Side-chain recognition between a nanobody and a bacterial macro domain

The surface that this nanobody covered on its target, a bacterial macro domain-containing protein, ran from an acidic helix across short strands to a second helix and two arginine-bearing loops. All the structures and binding effects described here are computational predictions, not measurements.

Target sequence: MLERIEVTAGDLLAAPVDAIVNAANERLHHGGGLARAIASAAGPELVRESREIGFVPTGQAVATTAGRLPQRYVLHTPGPLWRGGGEGEPELLADCHRSVVALAAQLGARSLALPAISTGIFGYPVGLAAEVAVPATAEALARHPEVERVRFCLREAEAHQAFARALSAARGQTP

Starting nanobody: QVQLQESGGGLVQAGGSLRLSCAASGNYSSYAIVGWYRQAPGKEREFVAAITSNGKTDYADSVKGRFTISRDNAKNTVYLQMNSLKPEDTAVYYCASISINYWGQGTQVTVSS

Predicted structure:
């Protein structure tokens, strides 16, 4: 499972994968941050499809076409807003990772690229997010062998370091 | 309100062909991602093929080269052409609009040896 996960500094929008993940909000209003970048690059079809879906509960995921992006799909998942960690945020963040891996499998996508979900304007501390995201992704990959590769595409050094450390730690605990 | 209707299932001898249809109707005029899935008795539902509104396709390894998914956007219909059928292809086949997570009722495909 962990052998199918990698951490890169590459551009998520250019990732050579079947599907990329958008750190969305529940209304799929792609107005800022990564969501805006994805919607701008993909074009109006992604925006119209998002409007037709309308709502996605935190921890769940939905798919749109990728429009003008090189990938086949964009998987939209709303992560938790960070409120200190006592309101179920780790469980909801884990659910995001389970949901996007399961949805990738459902679509026949064999490769998936993710951002650091919830670590932007939603405020999830990146070290804590990595400690949830990596194990949750590994667990989901065990249940979905058809998903062959997941890459975390993290351009900011702090996020890259946090996820690389979480991956190394998870591998050190495996016999 | 979207409605999906599968048709074209039936009994066929191994090596034969069938063409499944998935017609969409209702107040949606288009659906962006449509997939075909199948479920054999005692097994979990598995992915067969998917097509996007702009024609990008995906296939399970077990059907590549034998099955072809296509769509006719003017008729809001997605097709699965199934060639070189094997007994292991026997299943109920479902179409689904993945964009809105809506599933048809299924059509039986039985491949006899």
């Amino acid at each position: 499972m962990l052998e199918r996960i990698e951490v890169t500094a590459g551009d998520l929008l250019a990732a050579p994968v079947d599907a990329i993940v958008n750190a969305a909000n529940e209304r799929l209003h792609h107005g800022g941050g990564l969501a805006r970048a994805i919607a701008s690059a993909a074009g109006p079809e992604l925006v119209r499809e998002s409007r037709e879906i309308g709502f996605v509960p935190t921890g769940q995921a939905v798919a749109t076409t990728a429009g003008r992006l090189p990938q086949r799909y964009v998987l939209h998942t709303p992560g938790p807003l960070w409120r200190g960690g006592g309101e179920g945020e780790p469980e909801l963040l884990a659910d995001c990772h389970r949901s996007v891996v399961a949805l990738a499998a459902q679509l026949g996508a064999r490769s998936l690229a993710l951002p650091a979900i919830s670590t932007g304007i939603f405020g999830y501390p990146v070290g804590l997010a990595a400690e949830v995201a990596v194990p949750a992704t590994a667990e989901a990959l065990a249940r979905h062998p058809e998903v062959e590769r997941v890459r975390f595409c993290l351009r900011e050094a702090e996020a890259h370091q946090a996820f690389a450390r979480a991956l190394s730690a998870a591998r050190g605990q495996t016999p | 309100q979207v409605q999906l209707q599968e048709s074209g299932g039936g009994l066929v001898q191994a090596g034969g062909s069938l063409r499944l249809s998935c017609a969409a109707s209702g107040n949606y005029s288009s659906y962006a991602i449509v997939g075909w899935y199948r479920q054999a008795p005692g097994k979990e539902r598995e992915f067969v093929a998917a097509i996007t509104s702009n024609g990008k396709t995906d296939y399970a390894d077990s059907v590549k080269g034998r099955f072809t998914i296509s769509r006719d956007n003017a008729k809001n219909t997605v097709y699965l052409q199934m060639n070189s059928l094997k007994p292991e292809d026997t299943a109920v086949y479902y179409c689904a609009s993945i964009s809105i997570n809506y599933w048809g009722q299924g059509t039986q495909v039985t491949v006899s040896s």

Numbering is sequential along each chain and follows no antibody scheme. At the outset, the nanobody's CDR1 loop lay against target E49 and the strand residues A63 to T65, CDR2 met target R72 and Y73, and CDR3 touched target L107. Framework residues covered target Q106 to G108 and R110. Each variant carried two nanobody mutations and was compared with the parent, the best design up to that point.

1. Y28P + D58E. In CDR1, Y28 only grazed target E52, while D58 in CDR2 formed a salt bridge with target R72. The variant scored far above the starting design and became the parent. P28 made no lasting contact, but its neighbours N27 and S30 gained hydrogen bonds to target E52, and S29 settled against target E49. E58 bridged both R72 and R110 and touched Y73 and G108, although it lay near the target's acidic D18. Proline may have organized the loop while glutamate reached more partners; their contributions could not be separated.

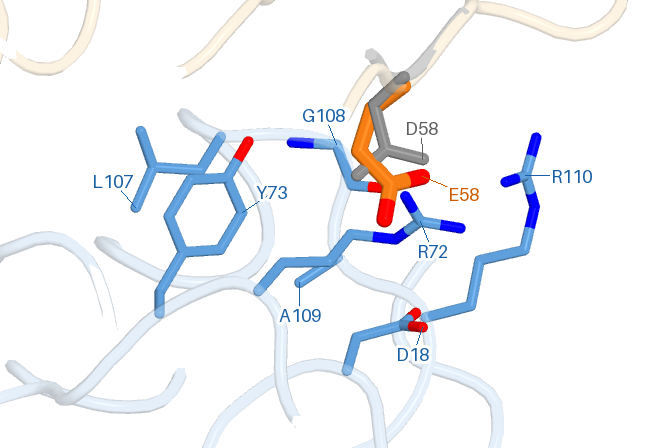
D58E among target D18, R72, Y73 and R110, with the old side chain gray, the new one orange and target residues blue. Only one of the repeated predictions is pictured each time, with dashes for its possible hydrogen bonds; the discussion ignores those that don't recur across predictions.

2. A32G + S99N. A32 in CDR1 rested on target E49, and S99 in CDR3 touched target I53 and hydrogen-bonded to the backbone of A63. The pair was predicted to impair binding severely. N99 kept the serine's contacts and added a hydrogen bond to E49, while nanobody S53 and N54 gained bonds to target E49 and T65. However, G32 scarcely reached E49, and N27 and S29 lost their hold on E52 and E49, respectively. Removing the alanine methyl may have unseated CDR1.

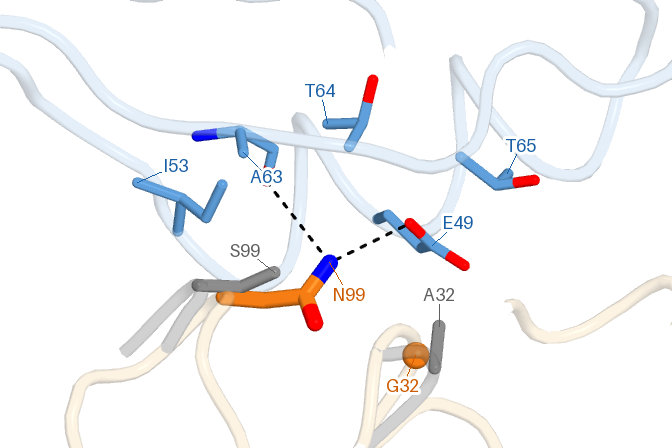
S99N and A32G with target E49, I53 and A63.

3. A32R + I98S. These mutations replaced the small residue against target E49 and the CDR3 isoleucine against target Q106 and L107. The variant scored far below the parent, and the nanobody adopted a different pose. There R32 formed salt bridges with target E91 and D95, close to the like charge of target R98, and S98 made a backbone hydrogen bond with target A61. Added bulk at 32 and lost nonpolar surface at 98 could each have undermined the original fit.

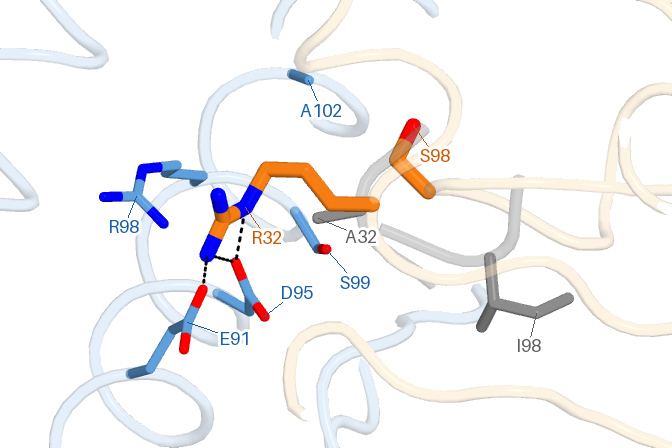
A32R and I98S with target E91, D95, R98 and S99.

4. T57S + I98Y. T57 in CDR2 hydrogen-bonded to target R72 through its own backbone, and I98 lay against target Q106 and L107. Predicted binding was greatly impaired, and no reliable pose emerged. Serine retains the same backbone groups, so suspicion fell more on the tyrosine, whose ring might not fit the space the isoleucine occupied.

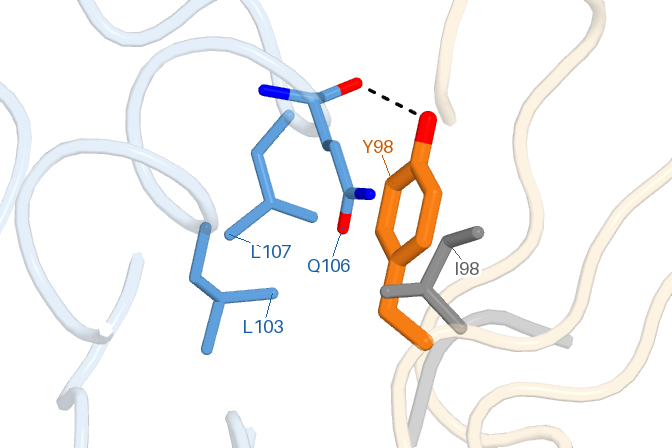
I98Y with target L103, Q106 and L107.

5. E58Y + Y59Q. In CDR2, E58 paired with target R72 and R110, and the backbone of Y59 hydrogen-bonded to R110. This variant fell far below the parent. The nanobody sat in another pose, with Y58 against target F55 and P57 and Q59 making no persistent contact. An aromatic ring was probably a poor substitute for a compact polar group beside the arginines, though the change at 59 may also have mattered.

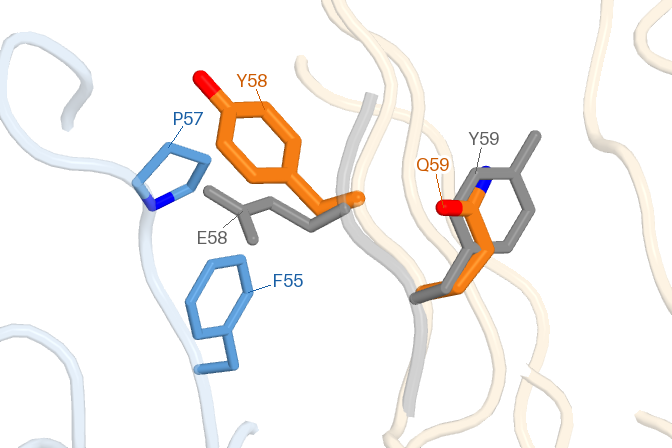
E58Y and Y59Q with target F55 and P57.

6. S29F + N54Y. S29 in CDR1 lay against target E49 and E52, whereas N54 in CDR2 merely brushed target G67. The two aromatic replacements were predicted to impair binding sharply. The complex could not be modelled with confidence, but a phenyl ring would plausibly be both too large and too nonpolar for a place between two carboxylates.

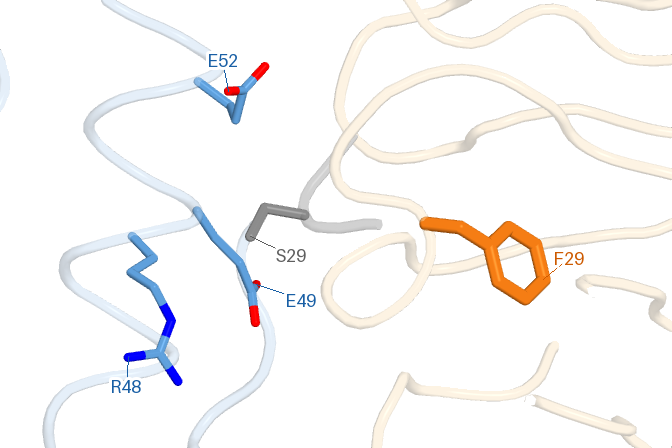
S29F with target R48, E49 and E52.

7. S29V + I100W. The same serine beside target E49 and E52 was changed along with I100, a CDR3 residue in marginal contact with target I53. The result scored well below the parent, a large loss, and had no dependable pose. Valine is much smaller than phenylalanine but likewise lacks a hydroxyl, which may matter on this acidic surface. The bulky tryptophan was an equally possible cause.

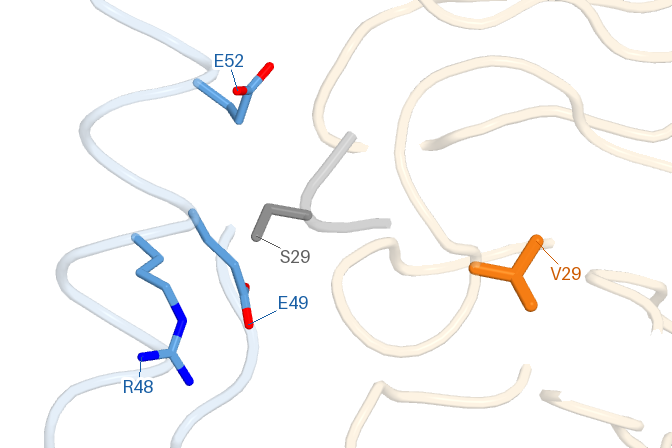
S29V with target R48, E49 and E52.

8. K56Y + T57S. K56 in CDR2 hydrogen-bonded to the backbone of target P70 and lay along R72, which also bonded to the T57 backbone. A large impairment of binding was predicted, with the nanobody's placement left uncertain. Lysine's flexible chain can deliver an amine to backbone carbonyls, something a rigid tyrosine probably could not imitate.

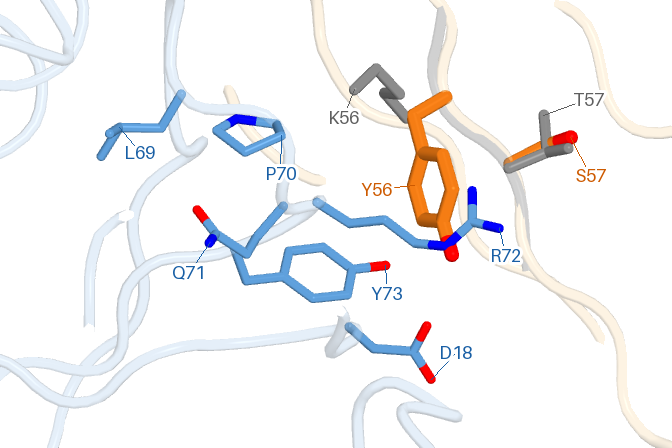
K56Y and T57S with target P70, Q71 and R72.

9. S30G + S53N. S30 in CDR1 hydrogen-bonded to target E52, and S53 in CDR2 lightly touched target E49 and T65. The variant scored far below the parent and gave no trustworthy complex. Glycine necessarily removed the hydroxyl and may have loosened the loop. No contacts were available to show what the asparagine did.

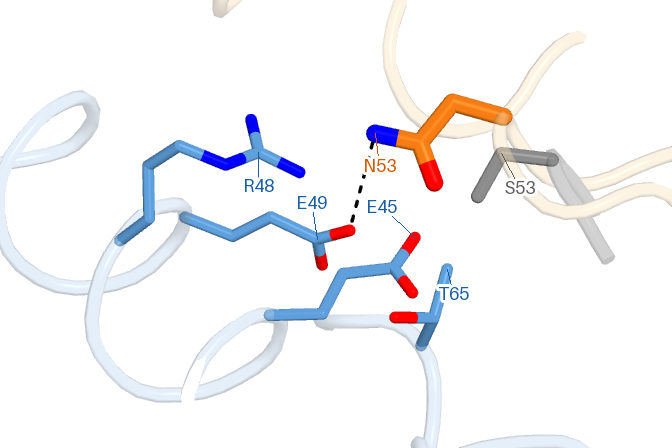
S53N with target E45, E49 and T65.

10. S29F + I98F. Phenylalanine replaced both the serine against target E49 and E52 and the isoleucine against target Q106 and L107. Together they were predicted to impair binding greatly, and no pose was well supported. Phenylalanine preserves the nonpolar character of position 98, so any fault there was probably one of shape, but S29F could have accounted for the loss.

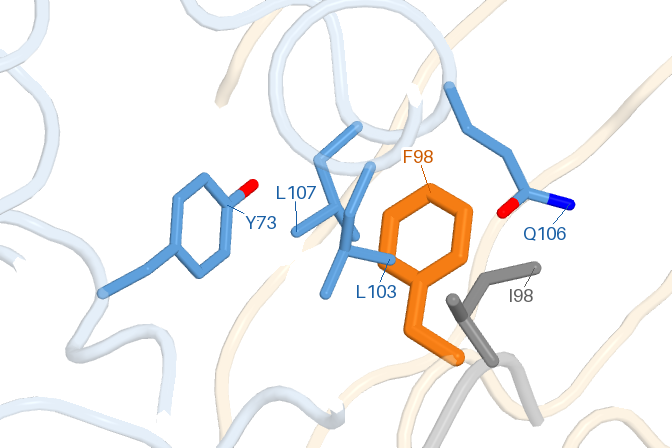
I98F with target Y73, L103, Q106 and L107.

11. N27P + I98Y. N27 in CDR1 touched and hydrogen-bonded to target E52, while I98 covered target Q106 and L107. The score dropped far below the parent's, without a credible pose. Proline has neither a side-chain donor nor a backbone NH to offer a carboxylate. Tyrosine at 98 had now appeared in two heavy losses, though never alone.

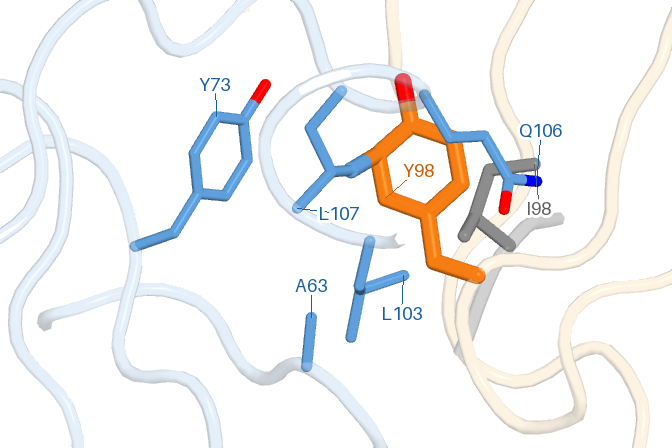
I98Y with target A63, Y73, Q106 and L107.

12. N54S + E58R. N54 had only a glancing contact with target G67, but E58 held salt bridges to target R72 and R110. This combination was predicted to impair binding heavily and left the pose unresolved. Repulsion seemed the likeliest reason, since the new arginine would have faced two of its own kind.

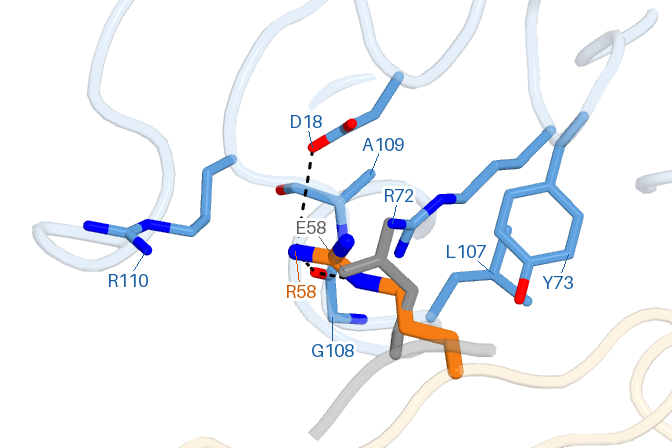
E58R with target D18, R72 and R110.

13. S30K + I33F. In CDR1, S30 bonded to target E52, and I33 fitted against target A63, T64, T65 and Y73. The variant scored far below the parent, with no convincing placement. Lysine might have been expected to complement E52, but it could have been too long for the serine's position, or phenylalanine could have crowded the strands.

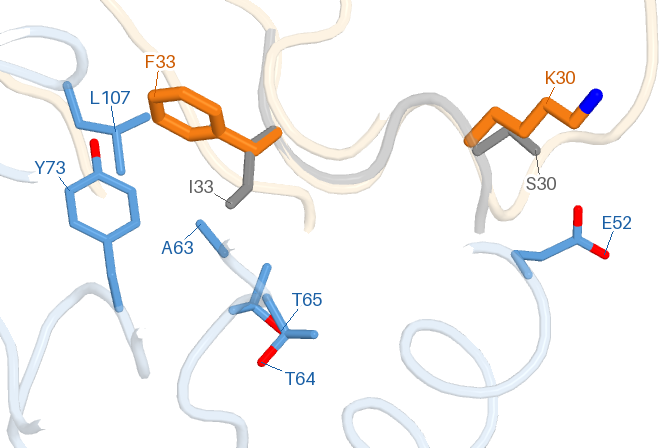
I33F and S30K with target E52, A63, T65 and Y73.

14. N27R + K56D. N27 hydrogen-bonded to target E52, and K56 to the backbone of target P70. Binding was predicted to be much impaired, and the modelled arrangement was unreliable. Aspartate is short and cannot donate to a carbonyl, so it probably could not replace the lysine. Any attraction between R27 and E52 did not rescue the variant.

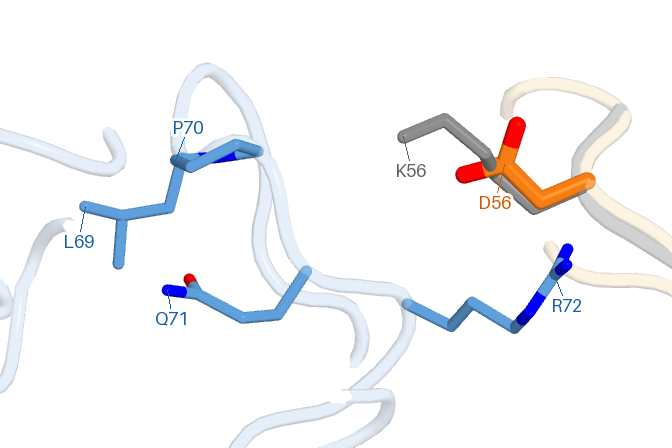
K56D with target L69, P70, Q71 and R72.

15. E58N + S99N. E58 formed salt bridges with target R72 and R110 while lying near D18; nanobody S99 touched target I53 and bonded to the A63 backbone. The variant was predicted to improve binding and became the parent. N58 gave up both salt bridges but stayed against R72 and hydrogen-bonded to Y73 and the backbone of L107 and G108. N99 only skimmed I53 and A63, and S30 gained further contact with E52. A neutral amide, able to donate as well as accept bonds without repelling D18, was the likelier source of the gain, although it was not tested alone.

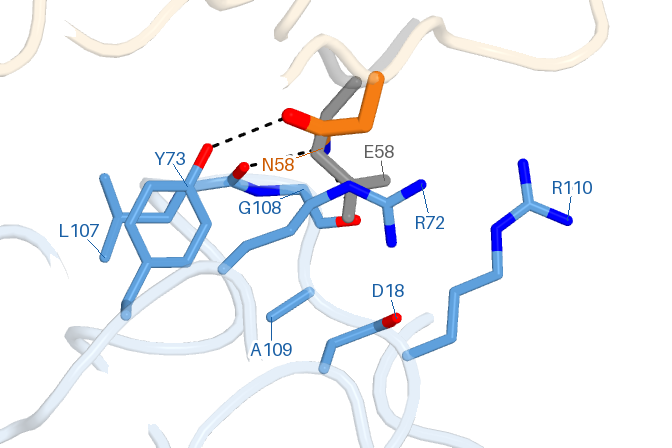
E58N with target D18, R72, Y73, L107 and G108.

16. A32G + V34I. A32 lay against target E49, while nearby V34 had no regular contact with the target. The variant scored below its parent. I34 also stayed out of contact, and G32 hardly met E49. Nanobody S53, N54 and K56 gained hydrogen bonds to target E49, T65 and the G67 backbone, respectively, but N27 released E52 and S29 left E49. Much the same shift had occurred in variant 2, which implicated the glycine they shared.

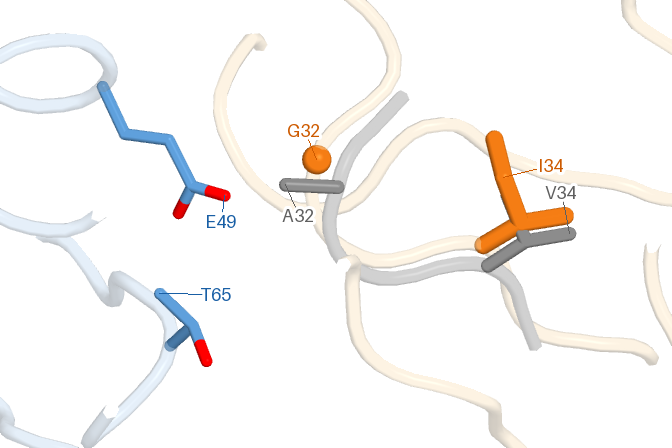
A32G and V34I with target E49 and T65.

17. N27D + N54I. In the parent, N27 hydrogen-bonded to target E52 and N54 to the backbone of target G67. The mutations were predicted to impair binding substantially. D27 lost steady contact, S30 parted from E52, and S29 parted from E49. I54 lay against target E45 and T65, and new hydrogen bonds from nanobody S53 and K56 did not compensate. Repulsion between D27 and E52 may have pushed CDR1 away, while isoleucine removed an amide from CDR2.

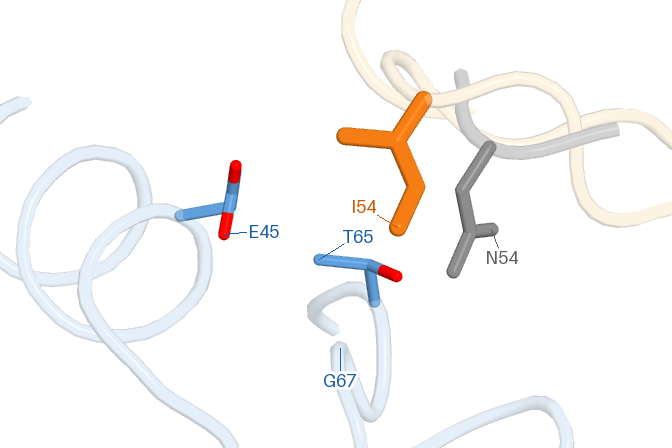
N54I with target E45, T65 and G67.

The best design was variant 15, which differed from the start by Y28P + D58N + S99N. It scored far above the starting nanobody, and its interface was predicted with confidence.

Final nanobody: QVQLQESGGGLVQAGGSLRLSCAASGNPSSYAIVGWYRQAPGKEREFVAAITSNGKTNYADSVKGRFTISRDNAKNTVYLQMNSLKPEDTAVYYCASININYWGQGTQVTVSS

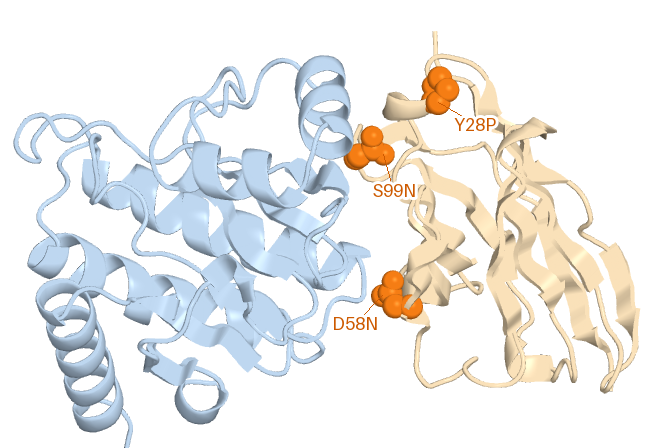
The final complex, with the target pale blue, the nanobody pale orange and the side chains that differ from the start as orange spheres.

Because mutations came in pairs, the preferences at individual positions remained inferences. Against target E49 and E52, the predictions favored small, neutral polar residues at nanobody positions 27, 29 and 30, with proline at 28 and alanine at 32. At the target's strands and second helix they favored keeping the branched aliphatic I33 and I98, beside the unchanged framework contacts of Y37 with target Q106, F47 with L107 and G108, and D61 with R110.

In CDR2, the predictions favored side chains that could bond to the target's exposed backbone: N54 to G67, K56 to L69 through Q71, and N58 to L107 and G108 as well as to Y73. The changes to avoid were aromatic rings at 29, 33, 56, 58 or 98, glycine at 30 or 32, an acid at 27 or 56, and arginine at 32 or 58. Overall, well-placed hydrogen bonds and a seated CDR1 appeared to matter more to predicted binding than added bulk or opposite charge.